# Shaping a minibinder against dTDP-4-dehydrorhamnose 3,5-epimerase

The starting design is a 63-residue minibinder that lays two helices and a tail against dTDP-4-dehydrorhamnose 3,5-epimerase from Cytophagales.

Starting design: DRESKLHRERLSIAYFSGNLRQAVEAGHEESARQFAAFLRDKIDRYILTANGIEPENNEADRS

Target: MELKSTSLDGCFEVKLRSFEDHRGSLTKVFHQPTFADLNLPLSFPEEYFSISQKGVVRGLHFQVPPSSHAKSVTCISGSIFDVAVDLRKNSPTFGKHYTTVIDSRQPKLLFIPEGFAHGFMALEDHTIFLNRSTSVYDPECDAGIKWDSCGIIWPDIPPIVSEKDQNMPLLSMFNSPF

Folding the sequences together gives this model.
């Protein structure tokens, strides 16, 4: 695993290593000793995956204090356009975003610290997104910002967005608790 | 535990009330409706918890 800084402080790309042979491949998406060496969190009490059709947008989501959390996210089948928005009021990059394509065939993860909103667009049908969070889901602290209100240039694919995500507050009108 | 949950629910209500007030003061009607929807959800959940009823979660919208 190799750590790469992004333009957003505390937000990192982690290049994953795949071990291949004639039967296929094996990729470690979490390895506690390696995460310790990279100074990344060692405890992710919740992990889930989702399966999405091409053009599905999920996000942008976060949990407010006291149940805020960091995330380690990747794509294990298909590909995603992955986005993170810095919501930390005292950050020099407040309101700025980072975007990257995570292709399961060139595996990497994005580490997203507390105080960020996160979302993605699935670029292929049957795309499998994998999420690990440093605290479990707390519906009382669940929140979001509107996916198309952050200046992000999304891929030119017709978006499929849930009613909830379509009706999130605008970034410009959001008073961040971070 | 129930008391810890009620505490978090009260904090959430206070947070979204602040955002609703700011949106109203700015005259931004769309954002005001969106924060009001969050606030209504958090209030409904608080009332259920206070009455000993576990609120339902719909996690299909998670990213």
């Amino acid at each position: 695993m190799e750590l790469k800084s992004t333009s957003l402080d505390g937000c990192f790309e982690v290049k994953l290593r795949s071990f291949e042979d004639h039967r296929g491949s094996l990729t470690k998406v979490f390895h506690q000793p390696t995460f310790a060496d990279l100074n990344l969190p060692l405890s992710f009490p919740e992990e889930y995956f989702s399966i999405s059709q091409k053009g599905v947008v999920r996000g942008l989501h976060f949990q407010v204090p006291p149940s805020s959390h960091a995330k380690s996210v990747t794509c294990i089948s298909g590909s995603i356009f992955d986005v993170a928005v810095d919501l930390r009021k005292n950050s020099p990059t407040f309101g700025k975003h980072y975007t990257t394509v995570i292709d399961s065939r060139q595996p990497k993860l994005l580490f997203i610290p507390e105080g960020f909103a996160h979302g993605f667009m699935a670029l292929e049908d049957h795309t499998i997104f994998l999420n690990r969070s440093t605290s479990v889901y707390d519906p009382e602290c669940d929140a979001g910002i509107k996916w198309d209100s952050c200046g992000i240039i999304w891929p030119d694919i017709p978006p499929i967005v849930s009613e909830k995500d379509q009706n999130m507050p605008l970034l410009s009108m959001f008073n961040s608790p971070f | 535990d129930r008391e810890s949950k009620l505490h978090r629910e009260r904090l959430s209500i206070a947070y979204f009330s602040g955002n609703l007030r700011q949106a109203v003061e700015a005259g931004h009607e769309e954002s005001a409706r969106q924060f009001a929807a969050f606030l209504r959800d958090k209030i409904d959940r608080y009332i259920l918890t206070a009455n000993g009823i576990e609120p339902e979660n719909n996690e299909a919208d998670r990213s």

Target residues are marked as such throughout, and all others belong to the binder. In helix 1, Arg8 forms a salt bridge with target Asp138, Glu9 and Ser12 meet target Glu140, and Tyr15 rests on target Val64, Phe174 and Pro177. Helix 2 sets Phe35 and Phe38 on a hydrophobic patch around target Pro169, while Lys42 hydrogen bonds to the target's backbone. The tail reaches target Glu46, Tyr48 and Arg58.

Every structure and every effect on binding described here is a computer prediction, and none has been measured.

## Variant 1

Q: Does Ala23Asp do anything to predicted binding at all?

A: Yes, it weakens it. Ala23, in helix 1, only grazes target Met173, and with aspartate the binder cannot be placed reliably. A charged group is probably unwelcome beside that nonpolar side chain. The starting design remains the best design so far.

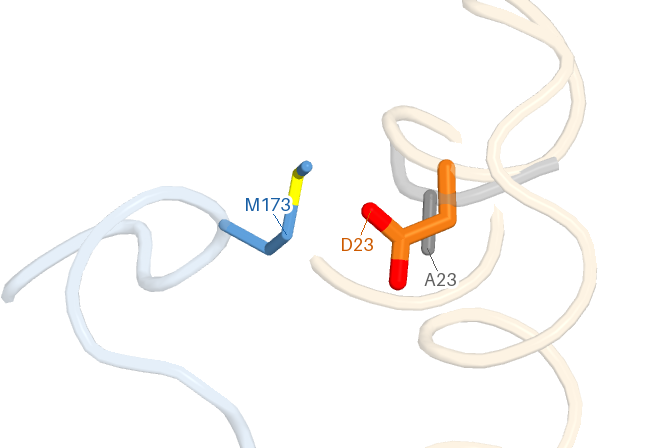
Ala23Asp beside target Met173, with the old side chain in gray, the new one in orange and the target in blue. Throughout, dashed lines are the polar contacts of just the one model drawn; the discussion ignores those that don't recur across predictions.

## Variant 2

Q: Does the Gln34Ala variant show enhanced predicted affinity over the best design so far?

A: No, comparable. Gln34, in helix 2, lies against target Asn167 and Pro169 and hydrogen bonds to the backbone of target Met168. Alanine gives up that bond but touches target Met168 and Pro169, so the amide seems dispensable. The change is not kept.

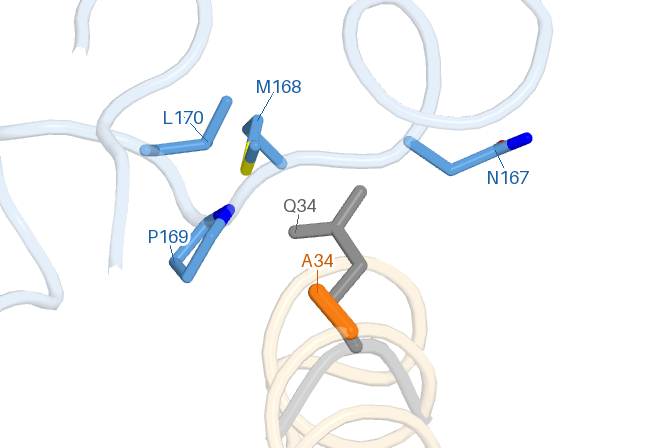
Gln34Ala with target Asn167, Met168, Pro169 and Leu170.

## Variant 3

Q: Is the Phe38Leu variant predicted to be a stronger binder?

A: No, it is expected to bind about as well. The Phe38 ring in helix 2 covers target Ala143, Met168 and Pro169, whereas leucine reaches only the proline. A smaller hydrophobic group apparently suffices, but it brings no gain and Phe38 stays.

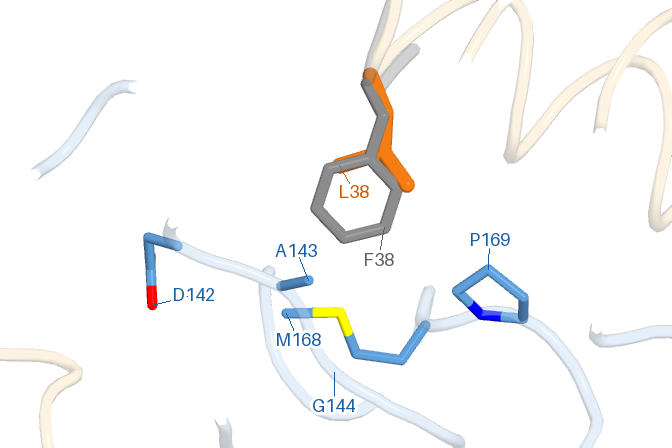
Phe38Leu with target Ala143, Met168 and Pro169.

## Variant 4

Q: Tighter or looser modelled binding after Phe16Val?

A: Neither, really. Phe16 reaches from helix 1 to target Ala143, while the shorter valine makes no consistent contact with the target. That contact seems to contribute little. Phe16 is retained.

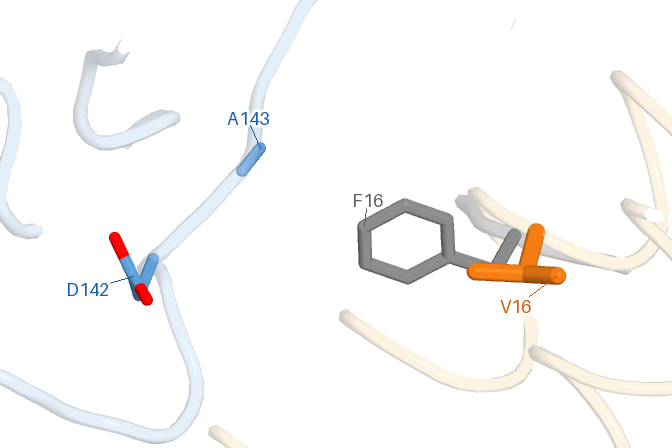
Phe16Val with target Asp142 and Ala143.

## Variant 5

Q: Does Ser12Gln do anything to computed binding?

A: Yes, it weakens it. Ser12, in helix 1, hydrogen bonds to the backbone of target Glu140, and glutamine leaves the binder's position uncertain. Serine must sit close to make such a bond, so there may be no room for a longer side chain. Ser12 stays.

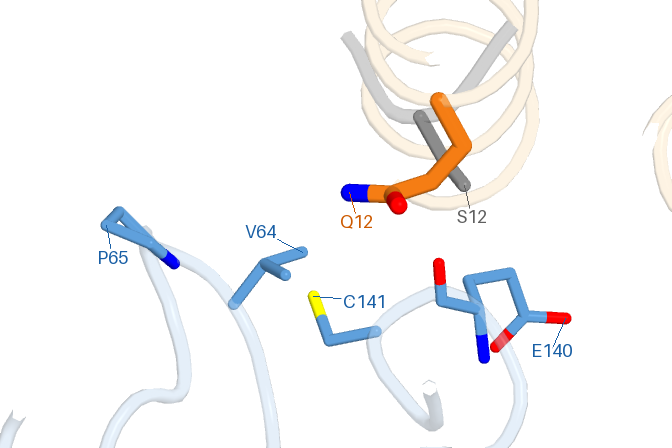
Ser12Gln with target Val64, Pro65, Glu140 and Cys141.

## Variant 6

Q: Does the variant with Ser31Ala and Phe35Ser show enhanced predicted affinity?

A: No, diminished. Both original residues in helix 2 touch target Met173, and Phe35 also covers target Pro169 and Phe174. The variant has no dependable bound arrangement. Taking an aromatic ring off this hydrophobic patch is a plausible cause, although the pair does not isolate it. Neither change is kept.

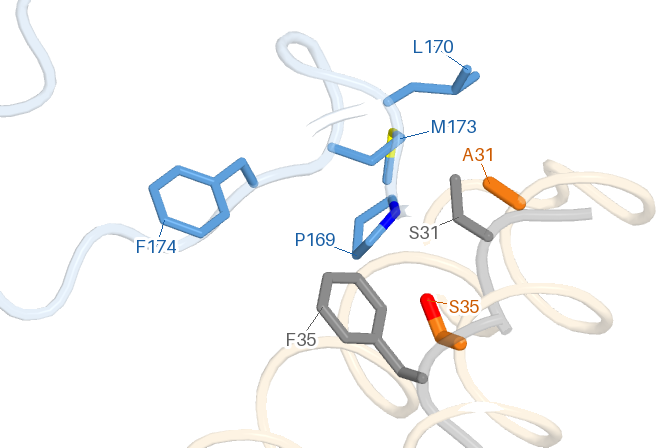
Ser31Ala and Phe35Ser with target Pro169, Leu170, Met173 and Phe174.

## Variant 7

Q: Is the variant with Glu9Arg and His28Ile predicted to be a stronger binder?

A: No, it is modelled as weaker. Glu9, in helix 1, sits near the like charge of target Glu140, and His28, in the loop between the helices, leans on target Met173. Reversing the charge looks attractive, yet the variant cannot be positioned with confidence. The contacts do not reveal which change is responsible, and both are dropped.

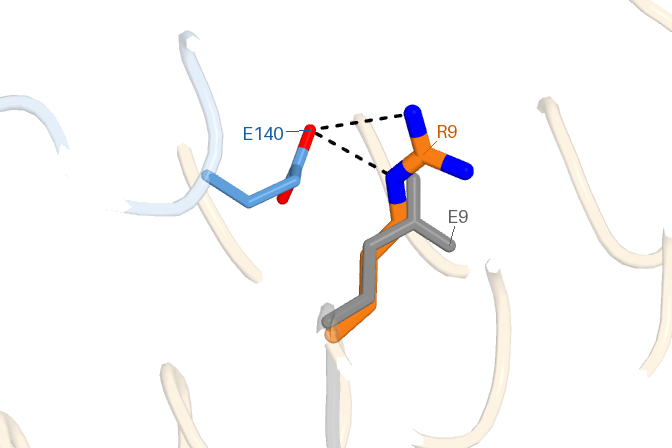
Glu9Arg beside target Glu140.

## Variant 8

Q: Tighter or looser predicted binding after Gln34Gly?

A: Tighter. Glycine loses the hydrogen bond to the backbone of target Met168 and only skims that loop. However, Ala26 now meets target Met173 and Glu30 forms a salt bridge with target Lys146, while Leu11 leaves target Pro66 and Tyr15 leaves target Phe174.

Since alanine here is neutral, removing the side chain entirely may be what lets neighbouring residues settle against the target. This becomes the best design so far.

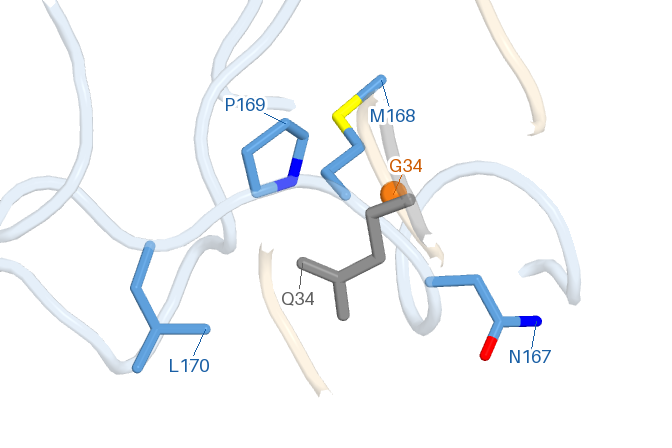
Gln34Gly with target Asn167, Met168, Pro169 and Leu170.

## Variant 9

Q: Do Asn19Glu and Lys42Met together do anything to predicted binding?

A: Yes, they weaken it greatly. Asn19, in helix 1, hydrogen bonds to the backbone of target Asn175, and Lys42, in helix 2, to that of target Pro139 and Asp142. No reliable placement emerges for the variant. Neither new side chain can donate a hydrogen bond to a backbone carbonyl, which may matter, but their effects cannot be separated. Both changes are discarded.

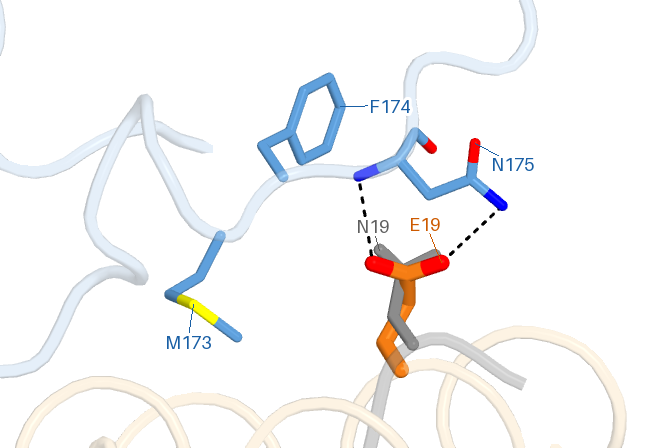
Asn19Glu with target Met173, Phe174 and Asn175.

## Variant 10

Q: Does the Glu30Ile variant show enhanced computed affinity over the best design so far?

A: No, comparable. Glu30, in helix 2, pairs with target Lys146 and lies against target Leu170. Isoleucine keeps only the leucine contact. Either the salt bridge adds little or nonpolar packing makes up for it. Glu30 stays.

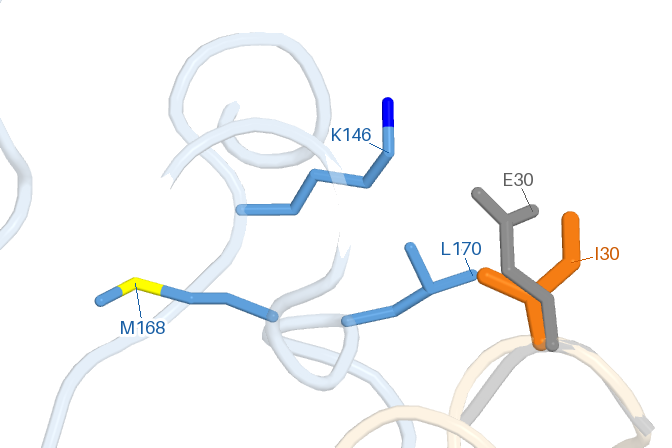
Glu30Ile with target Lys146, Met168 and Leu170.

## Variant 11

Q: Is the Glu30Gly variant expected to be a stronger binder?

A: No, it is predicted to be weaker. Glycine holds neither target Lys146 nor target Leu170, and Phe38 loses contact with target Gly144. Given that isoleucine is tolerated, this position probably needs a side chain, to cover the leucine or steady the helix, more than it needs a charge. The change is not kept.

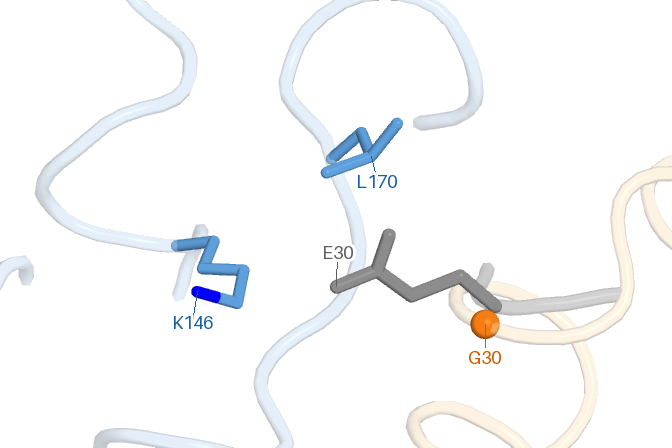
Glu30Gly with target Lys146 and Leu170.

## Variant 12

Q: Tighter or looser modelled binding after Tyr15Asn?

A: Neither, really. Tyr15, in helix 1, rests on target Val64 and Pro177 and bonds to the backbone of target Asn175. Asparagine hardly reaches this surface, and helix 2 loses its polar links to target Lys146 and Leu170. New bonds from Arg8 and Lys42 to target Glu140 may offset those losses. Tyr15 remains.

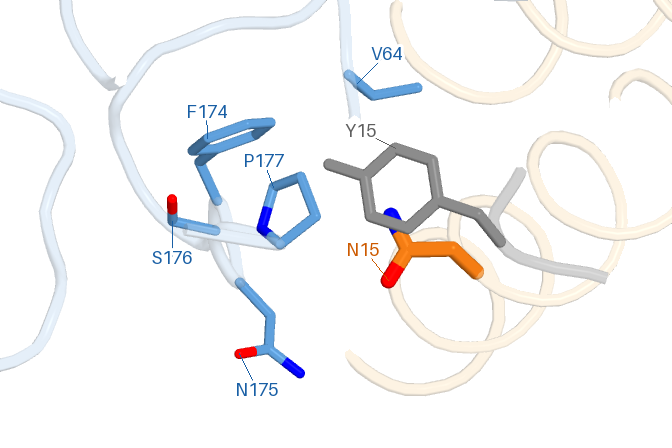
Tyr15Asn with target Val64, Phe174, Asn175 and Pro177.

## Variant 13

Q: Does Glu9Leu do anything to predicted binding at all?

A: Yes, it strengthens it greatly. Glu9 holds a negative charge close to target Glu140, and leucine keeps the contact without the charge. Arg8 gains a salt bridge to that glutamate as Arg45 loses its own. Further along helix 1, Leu11 returns to target Pro66 and Tyr15 to target Phe174.

Replacing repulsion with nonpolar packing likely helps the helix seat itself. The best design so far now carries Glu9Leu and Gln34Gly.

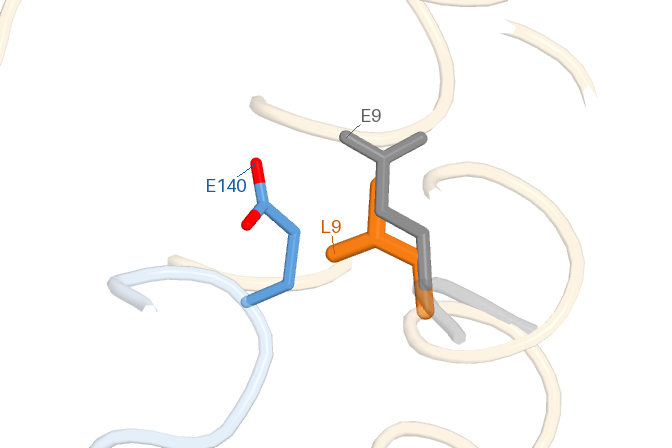
Glu9Leu beside target Glu140.

## Variant 14

Q: Does the Ser31Ala variant show enhanced predicted affinity over the best design so far?

A: No, diminished. In this design Ser31 touches target Pro169 and Met173 and hydrogen bonds to the backbone of target Leu170. Alanine contacts target Leu170 and Met173 but has no hydroxyl, and the nearby His28 and Glu30 each lose some packing. The hydrogen bond probably anchors this end of helix 2, and Ser31 stays.

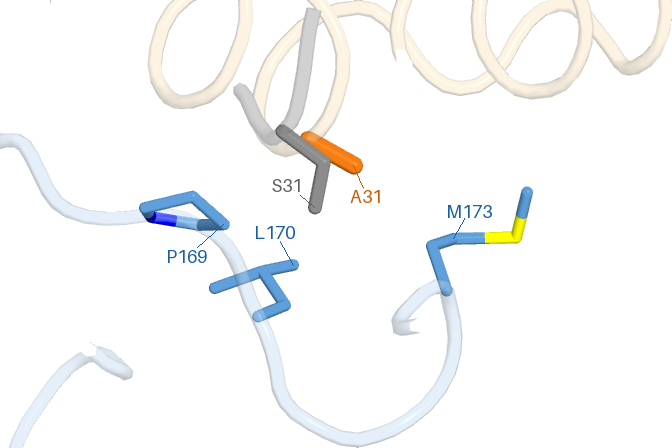
Ser31Ala with target Pro169, Leu170 and Met173.

## Variant 15

Q: Is the Gln22Thr variant predicted to be a stronger binder?

A: No, it is expected to bind about as well. Here Gln22, in helix 1, only brushes target Met173 and Asn175, and threonine brushes just the methionine. With such light contact, there seems little to gain or lose. Gln22 is retained.

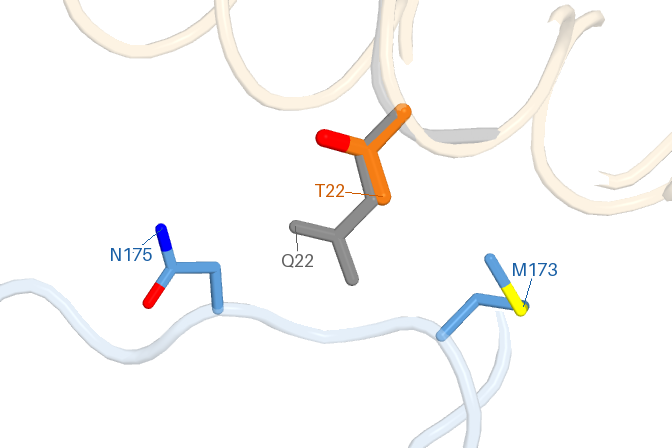
Gln22Thr with target Met173 and Asn175.

## Variant 16

Q: Tighter or looser computed binding after Ser31Thr and Lys42His?

A: Looser. Threonine trades the contacts of Ser31 for a hydrogen bond to the backbone of target Ser172. Histidine keeps the backbone bond to target Pro139 but exchanges target Asp142 for target Glu140. Ala26 also leaves target Met173, and His28 leaves target Leu170. The new shapes may shift helix 2, though neither change can be blamed alone. Both are dropped.

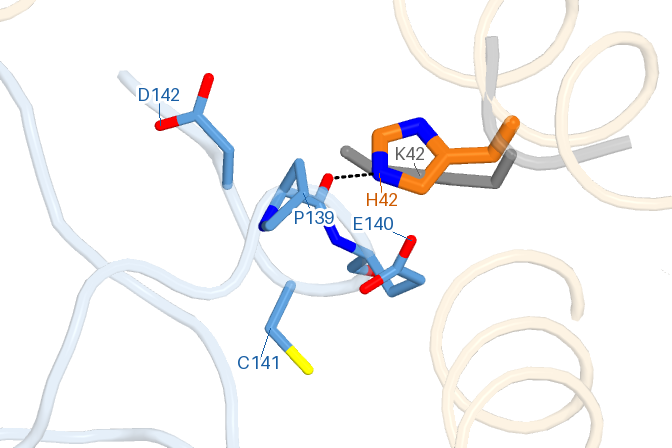
Lys42His with target Pro139, Glu140, Cys141 and Asp142.

## Variant 17

Q: Do Asn19Ser and Asp61Thr together do anything to predicted binding?

A: Yes, they strengthen it. In helix 1, serine gives up the backbone hydrogen bond to target Asn175, and Tyr15 now leans on that residue. Tyr15 and Phe35 both lose contact with target Phe174. In the tail, threonine touches target Lys164, as aspartate does. These contacts do not clearly explain the gain, so the credit belongs to the pair. Both changes join the best design so far.

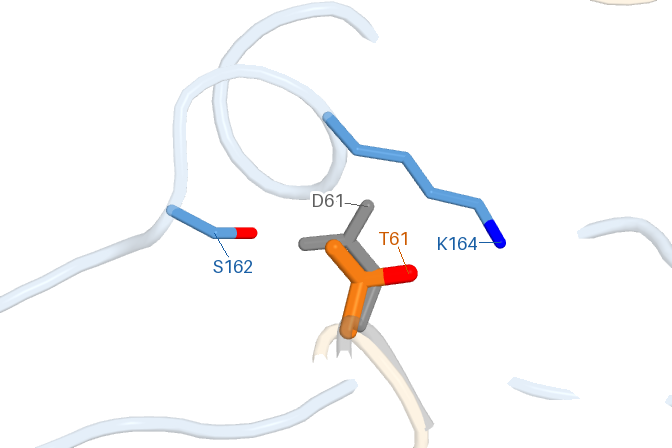
Asp61Thr with target Ser162 and Lys164.

## Variant 18

Q: Does the Leu9Val variant show enhanced predicted affinity over the best design so far?

A: No, diminished. Valine still touches target Glu140, but Arg8 loses its salt bridge there and Leu11 leaves target Pro66. Tyr15 moves its hydrogen bond from the backbone of target Asn175 to that of target Pro65. Both side chains are uncharged, so shape seems to matter too: valine is shorter, branches near the backbone and suits helices less well. Leu9 stays.

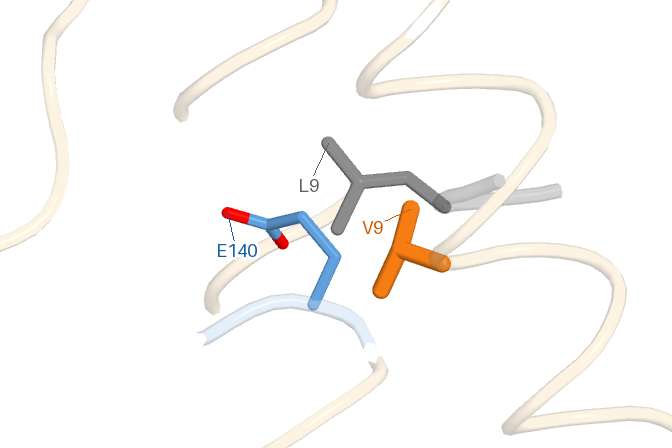
Leu9Val beside target Glu140.

## The best design overall

Variant 17 is the best design, carrying Glu9Leu, Asn19Ser, Gln34Gly and Asp61Thr. Its predicted binding is far better than that of the starting design, and its interface is modelled with confidence.

Final design: DRESKLHRLRLSIAYFSGSLRQAVEAGHEESARGFAAFLRDKIDRYILTANGIEPENNEATRS

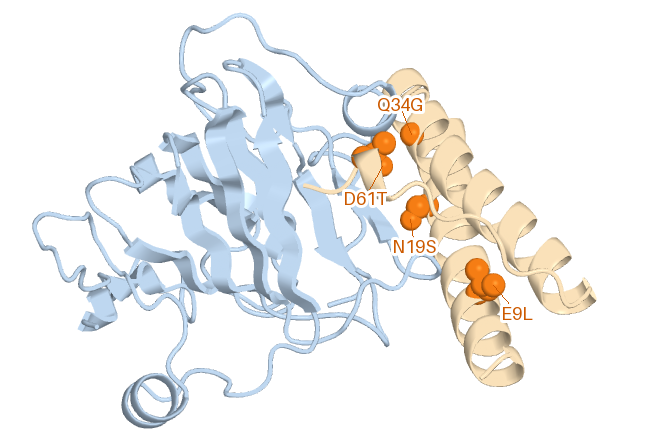
The whole final complex, with the target in pale blue, the binder in pale orange and the side chains that differ from the start as orange spheres.

## What this target wants from a binder

At the acidic loop around target Glu140, the predictions favor leucine at binder position 9 over glutamate or valine, and a small hydrogen-bonding serine at 12. Arg8 supplies salt bridges there and Lys42 bonds to the backbone. Both variants that replace Lys42 fare worse, although each carries another change.

Along the target stretch from Met168 to Met173, the predictions favor a close fit: glycine at binder position 34, a serine hydroxyl at 31, and a side chain at 30, charged or nonpolar, that reaches target Leu170. Phe35 and Phe38 provide hydrophobic cover, with leucine tolerated at 38. Ser19 and Thr61 are favored as a pair, while positions 15, 16 and 22 each accept the smaller residue tried.

The predictions argue against acidic side chains at binder positions 9 and 23, a long side chain at 12, glycine at 30 and loss of the hydroxyl at 31. More tentatively, they also argue against removing the ring at 35.